# Mutating an antibody against a bacterial nuclease domain

An arginine on a loop near the start of the target chain meets both a tryptophan and an aspartate of the starting antibody. The target is a bacterial protein containing a Phage-Barnase-EndoU-ColicinE5/D-RelE like nuclease 3 domain, and the binder is an antibody Fv. Every structure, and every gain, loss or tie in affinity, is a computed estimate, not a measurement.

Target: MHESVLSRNGVPIRLTDERWAHITEEHCELAGMRLEALETVSNPSRILAGGDGELLAVREISANKHLVVVYREFENDGFIITAFLTSKTKSLNGRTQLWPS

Starting antibody: VH: QVQLKESGPGLVAPSQSLSITCTVSGLSLRTNILNWVRQPPGKGLEWLGMIWWDDDTEYNSTLKSRLSISKDNSKSQIFLKMNSLQTIDDARYYCVRFYIPTGAFDYWGQGTLVTVSA VL: QAVVTQESALTTSPGETVTLTCRSSTGAITKNDNVNWVQEKPDHLFTGLIGARSKRLPGVPARFSGSLIGDKAALTITGAQTEDEAIYFCALGYNDQFVFGGGTKLTVL

Predicted starting complex, target first:
């Protein structure tokens, strides 16, 4: 079973129950935040380039607290890889910003 | 195979409106961002604007009051309308895809030449 | 209002390495900037080469690479070929706009 949201580019991005369980096992602070993760993909404040073709959708949820969702997008589909909360903007600011321009 | 094909009027009188159509094949307008870019004779490129999958638009801020971009998903067509043409609007007009995963203007049409007769 | 500046013309020979540059009037181009490189060949044939400053698009030969040199973006052609004779444009995102440079005419003799 999975849910999908449209990326900022209009492409369906999948998140399976199994993937979400894995994400929350590694990032327990995300428990109960599945909808926020999906919303971050569809309505990010910015999209950054990852190191190996993945994309980082970023949204500031409170002062100095950012939800980062890591996903892949292809021409017609995609999927969420992982997500995490961070206050460490240095690594984010060192990445290429793909949107907004 | 992706193709972007522009068609336009060629010659336009001053103060009239320009309407250009881009016909898209090999890509869905429902999942892509399309742009208009122009090249005046002997000059560089100027970005005009874009249209998103959900019909949201963004425009070059210096030209915004004269521009309108729309699309018809069922016909796979994107439209550019520009009002109040003057000779400074002489250019070849291009339809271009911007692809967020690569951050690139990757697919370009051959453009259509528009001349504003003085 | 941003202005993007490129060399107007460069000449190279087959097999040589040539570097084209792209400068912004608003400040240094950094790793955060989405730099595009686009090639124009006769007759008005445009092809994307590089996005995200350094990401080579599918089908683009490996001799093309994008990078930063100081405050500028750079397109390097390592081992230029005669078919690389073209006009090369860079583009930058700035304030929810895109700004293109004036283009560099590369001659390969």
């Amino acid at each position: 079973m999975h849910e999908s949201v449209l990326s900022r580019n209009g492409v369906p991005i999948r998140l399976t129950d199994e993937r979400w369980a894995h994400i929350t096992e590694e990032h327990c602070e995300l428990a109960g935040m599945r909808l926020e993760a999906l919303e971050t993909v569809s309505n990010p404040s910015r999209i950054l380039a990852g190191g190996d073709g993945e994309l980082l959708a970023v949204r500031e949820i409170s002062a100095n607290k950012h939800l980062v969702v890591v996903y892949r997008e292809f021409e017609n589909d995609g999927f969420i890889i992982t997500a995490f909360l961070t206050s460490k903007t240095k690594s984010l600011n060192g990445r290429t910003q793909l949107w907004p321009s | 195979q992706v193709q972007l094909k522009e068609s336009g009027p060629g010659l336009v009188a001053p103060s009239q409106s320009l309407s250009i159509t881009c016909t898209v094949s090999g890509l869905s307008l429902r999942t892509n961002i399309l742009n208009w870019v122009r090249q005046p004779p002997g000059k560089g490129l100027e970005w005009l604007g874009m249209i998103w999958w959900d019909d949201d638009t963004e425009y070059n801020s210096t030209l915004k009051s004269r521009l309108s971009i729309s699309k018809d998903n069922s016909k796979s067509q994107i439209f550019l309308k520009m009002n109040s043409l003057q000779t400074i609007d002489d250019a070849r007009y291009y339809c271009v895809r911007f692809y967020i995963p690569t951050g690139a203007f990757d697919y370009w049409g051959q453009g259509t030449l528009v001349t504003v007769s003085a | 209002q941003a202005v993007v500046t490129q060399e107007s013309a460069l000449t190279t020979s087959p097999g040589e390495t040539v570097t084209l540059t792209c400068r912004s009037s608003t400040g240094a181009i950094t790793k955060n900037d989405n730099v595009n490189w686009v090639q124009e060949k006769p007759d008005h044939l445009f092809t994307g080469l590089i996005g995200a400053r350094s990401k080579r698009l599918p089908g683009v030969p490996a001799r093309f690479s994008g990078s930063l040199i100081g405050d500028k973006a750079a397109l390097t052609i390592t081992g230029a070929q005669t078919e690389d004779e073209a006009i090369y444009f860079c583009a930058l995102g700035y304030n929810d706009q895109f700004v293109f440079g004036g283009g560099t005419k590369l001659t390969v003799l």

Antibody residues are labelled heavy or light and numbered sequentially along each chain.

## Step 1: heavy I100L, light Y94T

Heavy I100, in CDR-H3, rests against target I47, while light Y94, in CDR-L3, grazes the target's last residue, S101. Compared with the starting design, the binder carrying I100L and Y94T shows a predicted gain in affinity, and both are kept.

Heavy L100 meets target L98, and light T94 forms a backbone hydrogen bond with target S101. Leucine may fit the hydrophobic patch better, or threonine may let its loop approach more closely.

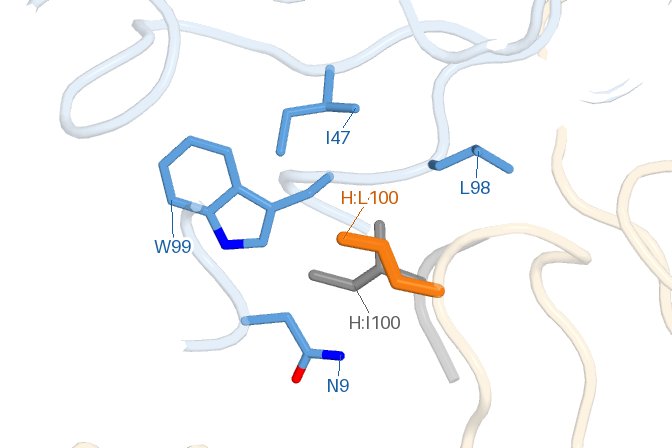
Heavy I100L near target I47 and L98, with the old side chain gray, the new one orange and target residues blue. Dashes in these pictures mark polar contacts in a single prediction; only those that persist from model to model count as bonds in the text.

## Step 2: heavy T31N, light D96G

Heavy T31, in CDR-H1, contacts target V11 and bonds through its backbone to target N9. Light D96 brushes target P100 and S101. Of the best design so far and this variant, the better predicted binder is the variant, which is carried forward.

Heavy N31 lies against target G10 and V11 and hydrogen-bonds to target N76 and the E75 backbone. Light G96 pairs backbones with target S101. The amide's reach and glycine's flexibility could both contribute.

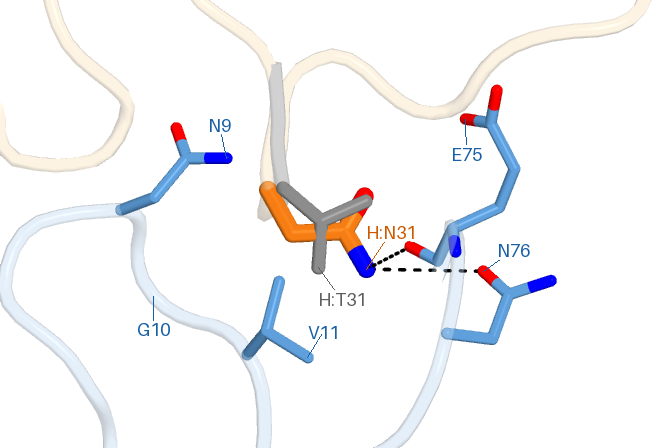
Heavy T31N near target G10, V11, E75 and N76.

## Step 3: light N32S, light K55R

Light N32, in CDR-L1, hydrogen-bonds to the backbone of target R95 and Q97. Light K55, in CDR-L2, skims target G53. With the best design so far as the baseline, these mutations leave predicted affinity about level, and the pair is set aside.

Light S32 retains only the bond to target Q97, while light R55 reaches the target G50 backbone. The changes may cancel, or each may matter little.

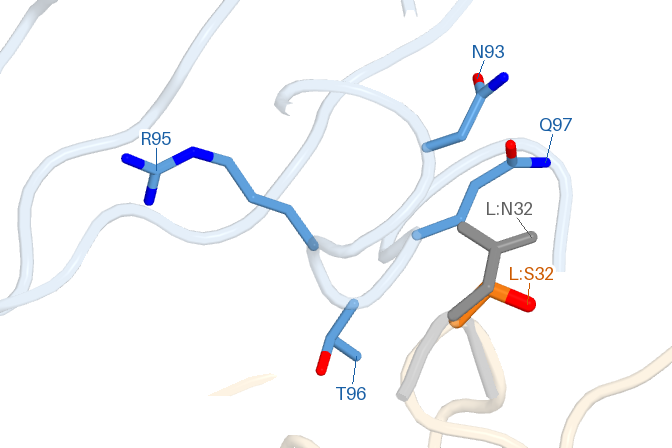
Light N32S near target R95 and Q97.

## Step 4: heavy L27Y, light D33N, light K55R

Heavy L27, light D33 and light K55 have only glancing contact with target E75, T96 and G53, respectively. Compared with the best design so far, the triple mutant shows a predicted gain in affinity, and all three are kept.

Heavy Y27 and light N33 remain peripheral, but light R55 bonds to the target G51 backbone and lies against D52. Arginine plausibly suits this acidic loop, though its contribution is not isolated. CDR-H1 also rearranges its contacts: heavy R30 engages target G10, and heavy N31 trades its bonds to target E75 and N76 for one to N9.

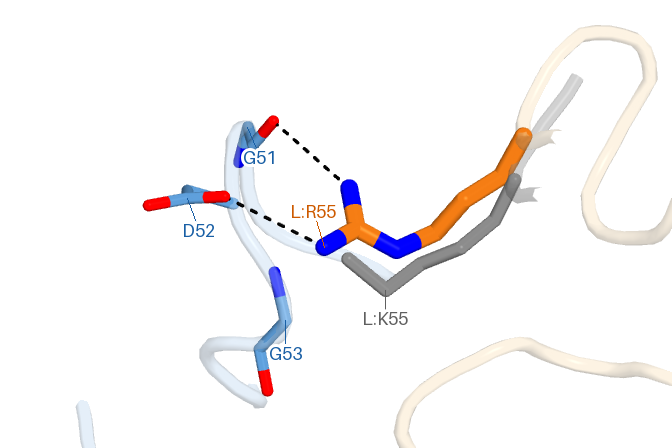
Light K55R near target G51, D52 and G53.

## Step 5: light R55H, light G93Y

Light R55 holds target G51 and D52, and light G93, in CDR-L3, just reaches target S101. Between the best design so far and this variant, the predictions favor the former by a wide margin.

Light H55 merely grazes target G53. Light Y93 meets target L98 and S101, but heavy D54 loses contacts with target R8. Histidine may be too short, or the added ring may displace the target.

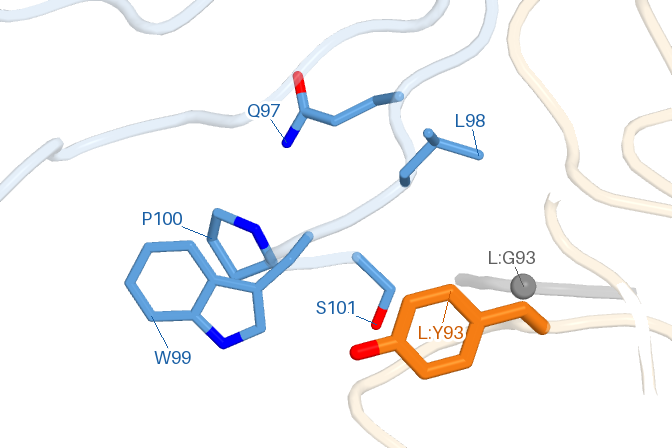
Light G93Y near target L98 and S101.

## Step 6: heavy F98Q, light G93D

Heavy F98, in CDR-H3, brushes target L98, and light G93 sits at the edge of target S101. Against the best design so far, these mutations sharply lower predicted affinity.

Heavy Q98 makes no lasting contact. Light D93 presses against target S101, while heavy E58 loses a bond there and heavy D54 again loses contacts with target R8. The recurrence suggests that light position 93 has little room for a side chain.

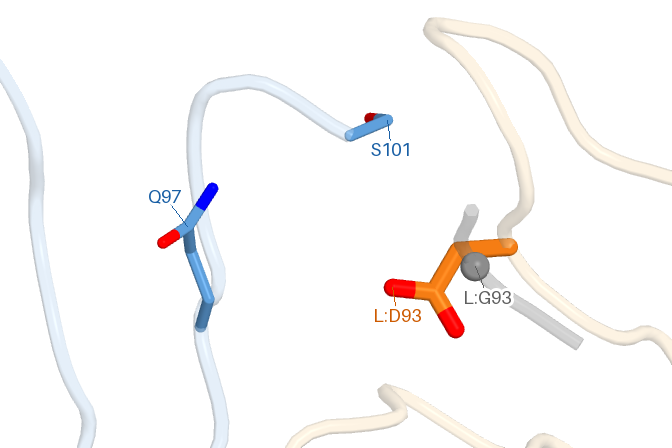
Light G93D near target Q97 and S101.

## Step 7: heavy I33V, heavy F98L

Heavy I33 leans on target N9, and heavy F98 is marginally in contact with target L98. Compared with the best design so far, this variant shows essentially no change in predicted affinity and is not adopted.

Heavy V33 only skims target N9, and heavy L98 has no stable target contact. Both positions seem to tolerate modestly smaller hydrophobic residues.

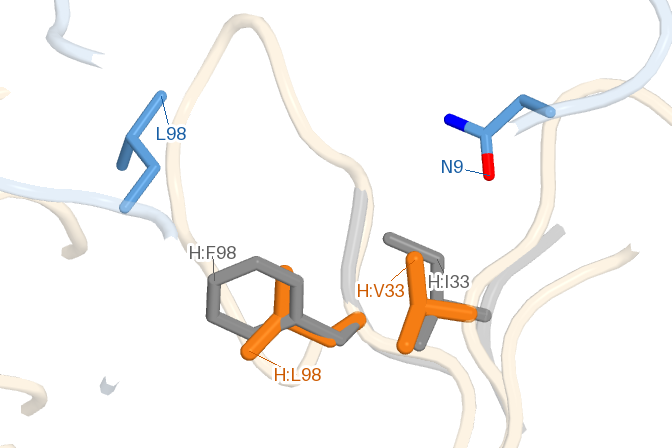
Heavy I33V and F98L near target N9 and L98.

## Step 8: heavy Y27H, light A52F

Heavy Y27 grazes target E75, and light A52, in CDR-L2, sits against target T96. Of the two designs, the better predicted binder is the best design so far.

Heavy H27 hydrogen-bonds to target E75, and light F52 reaches target A49 and L98, but light R55 loses contact with target D52. The bulky phenylalanine may disturb its own loop.

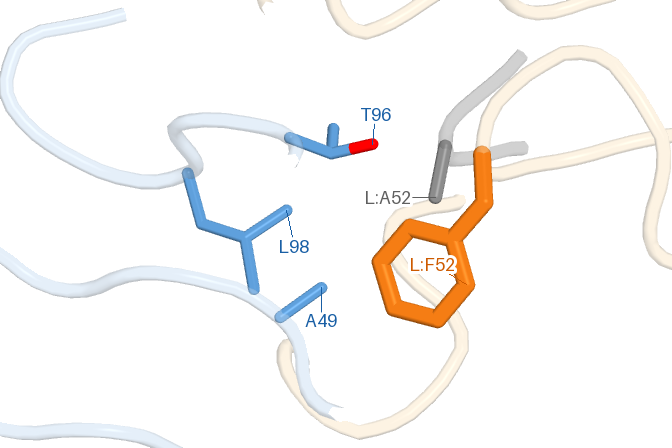
Light A52F near target A49, T96 and L98.

## Step 9: heavy Y27N, heavy R30L

Heavy Y27 borders target E75, while heavy R30 lies against target G10 and bonds to its backbone. These mutations keep predicted affinity near that of the best design so far, which stays in place.

Heavy N27 remains peripheral, heavy L30 only brushes target N9 and G10, and heavy N31 loses a bond to target F74. These polar contacts appear dispensable, perhaps because water can replace them.

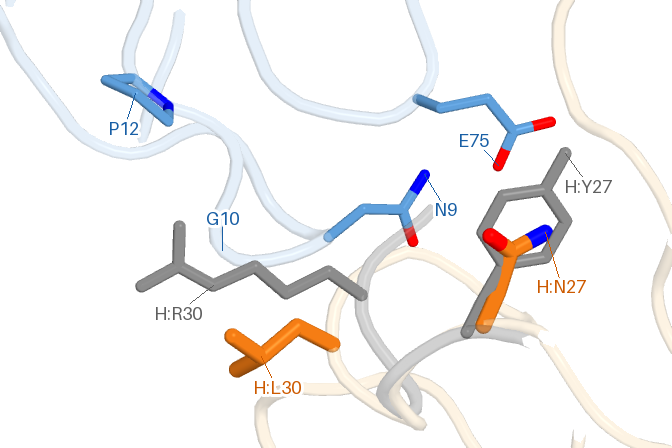
Heavy R30L and Y27N near target N9, G10 and E75.

## Step 10: heavy G103M, light G93H

Heavy G103, in CDR-H3, and light G93 make faint contact with target L98 and S101, respectively. Compared with the best design so far, the double mutant shows a large predicted loss of affinity.

The complex cannot be modelled reliably, so no new contacts can be assigned. Crowding at light position 93 would fit steps 5 and 6, although the methionine could also be responsible.

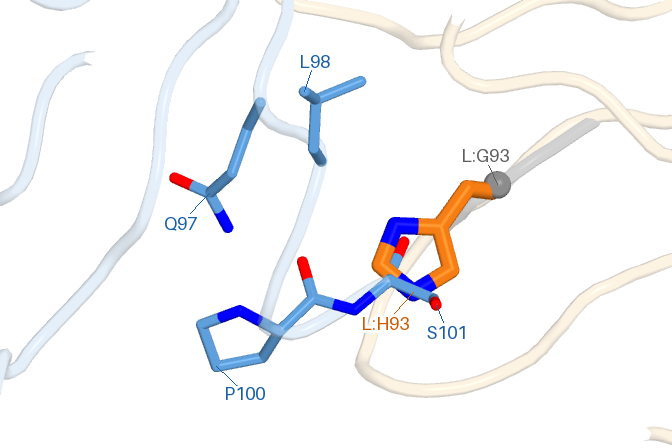
Light G93H laid onto the earlier design's pose, near target Q97, L98, P100 and S101.

## Step 11: heavy W52S, heavy D56M, light F98L

In CDR-H2, heavy W52 spans target R8, N9, I47 and W99, and heavy D56 forms a salt bridge with target R8. Light F98 rests against target S101. Of this variant and the best design so far, the latter is by far the better predicted binder.

Heavy S52 scarcely reaches target R8, heavy M56 touches it without a complementary charge, and light L98 loses steady contact. Removing both a broad aromatic surface and an ion pair is a likely explanation.

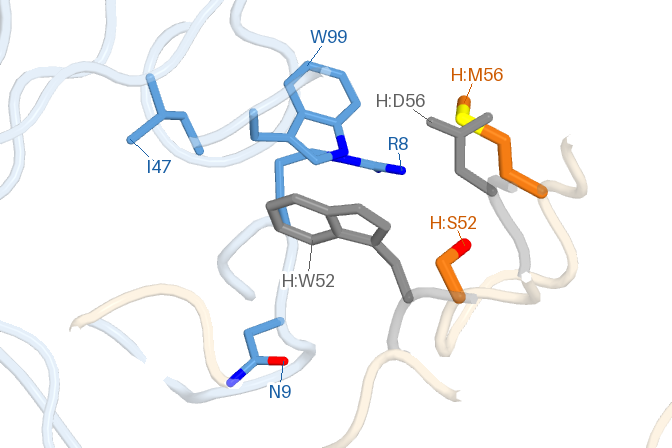
Heavy W52S and D56M near target R8, N9, I47 and W99.

## Step 12: heavy W52N, light F98Y

Heavy W52 bridges the target's R8 loop, I47 and W99, and light F98 contacts target S101. Relative to the best design so far, these mutations greatly lower predicted affinity.

Light Y98 preserves its contact, whereas heavy N52 only grazes target R8. Since heavy D56 is unchanged here, loss of the tryptophan is the likelier cause.

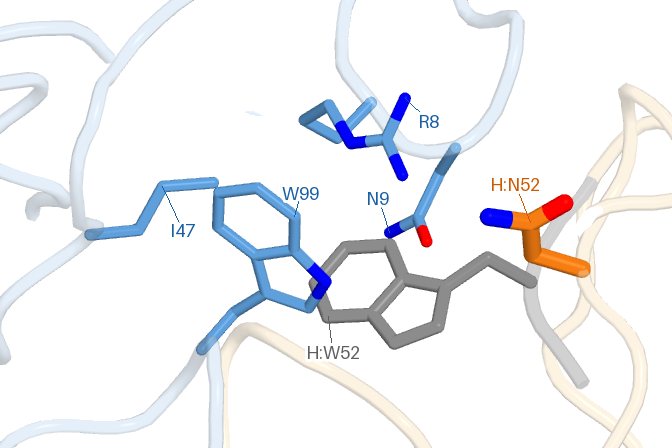
Heavy W52N near target R8, N9, I47 and W99.

## Step 13: heavy Y27M, heavy I33T, light N34R

Heavy Y27 skims target E75, heavy I33 contacts target N9, and light N34, in CDR-L1, lies against target T96. Compared with the best design so far, this variant shows a steep predicted drop in affinity.

Heavy M27 has no lasting contact, heavy T33 bonds to target N9, and light R34 bonds to target L98 and S101. Meanwhile, heavy R30 and N31 lose bonds to target G10 and N9. The long arginine may gain its contacts by shifting the target.

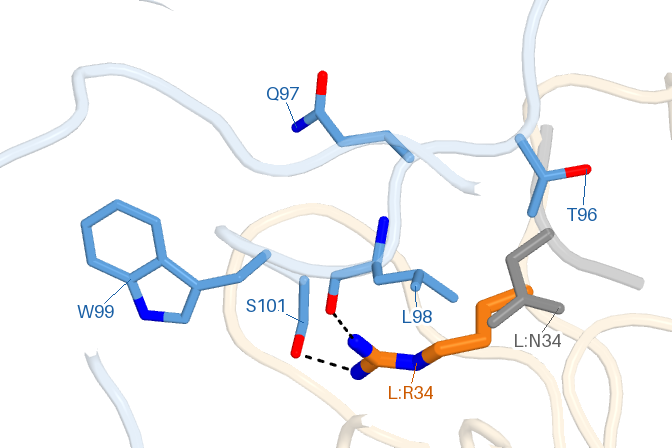
Light N34R near target T96, L98 and S101.

## Step 14: heavy R30M, light N34R

Heavy R30 engages target G10, and light N34 adjoins target T96. Between this variant and the best design so far, the predictions strongly favor the latter.

No dependable binding arrangement emerges. Heavy position 30 tolerated leucine in step 9, so suspicion falls on light N34R, shared with step 13.

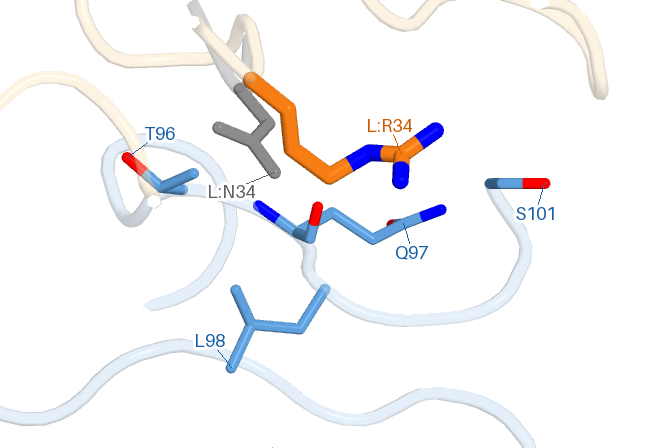
Light N34R near target T96, Q97, L98 and S101.

## Step 15: heavy N31I, heavy F98V, heavy L100G

Heavy N31 bonds to the backbone of target N9 and F74, heavy F98 brushes target L98, and heavy L100 nestles among target I47, L55 and L98. With the best design so far as the baseline, these mutations lower predicted affinity substantially.

Heavy I31 and V98 make no steady contact, heavy G100 only skims the surface, and heavy W52 loses target N9 and I47. An unfilled hydrophobic patch and lost hydrogen bonds may share responsibility.

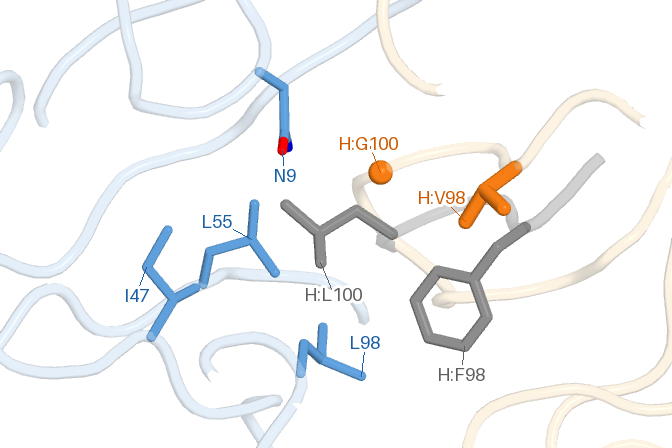
Heavy L100G and F98V near target N9, I47, L55 and L98.

## Step 16: light N32S, light R53T

Light N32 touches target N93 and bonds to the backbone of target R95 and Q97. Light R53, in CDR-L2, hydrogen-bonds to target T96. Compared with the best design so far, this variant shows about the same predicted affinity and is not adopted.

Light S32 keeps the backbone bond to target Q97, while light T53 has no stable contact. The main chain may matter more here than either side chain.

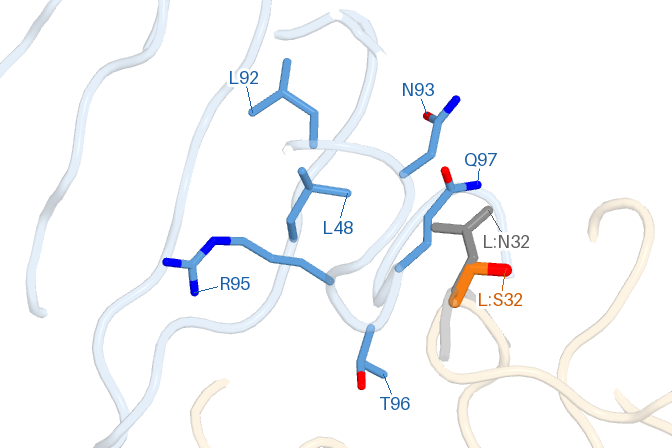
Light N32S near target N93, R95 and Q97.

## What the target wants from a binder

The best design overall comes from step 4 and carries heavy L27Y, T31N and I100L with light D33N, K55R, Y94T and D96G. Its interface is modelled with confidence, and it is predicted to bind far better than the starting antibody.

Final antibody: VH: QVQLKESGPGLVAPSQSLSITCTVSGYSLRNNILNWVRQPPGKGLEWLGMIWWDDDTEYNSTLKSRLSISKDNSKSQIFLKMNSLQTIDDARYYCVRFYLPTGAFDYWGQGTLVTVSA VL: QAVVTQESALTTSPGETVTLTCRSSTGAITKNNNVNWVQEKPDHLFTGLIGARSRRLPGVPARFSGSLIGDKAALTITGAQTEDEAIYFCALGTNGQFVFGGGTKLTVL

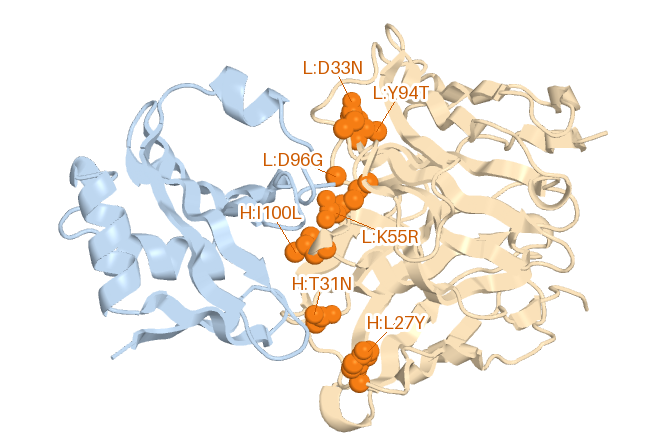
The whole final complex, with the target pale blue, the binder pale orange and side chains that differ from the start as orange spheres.

The predictions favor a large aromatic residue at heavy 52, with aspartates at heavy 54 and 56 pairing with target R8. They also favor leucine at heavy 100 against target I47, L55 and L98, asparagine at heavy 31 near target N9, and arginine at light 55 beside target D52. Along the target's tail, light 31, 32 and 94 supply backbone hydrogen bonds to T96, Q97 and S101. Because mutations came in groups, these individual preferences are inferences.

Heavy 27, 30, 33 and 98 and light 32 and 53 tolerate some substitutions. The changes to avoid, as modelled, are shrinking heavy W52 or L100, replacing light G93, and putting bulky side chains at light 34 or 52, even when they offer new contacts.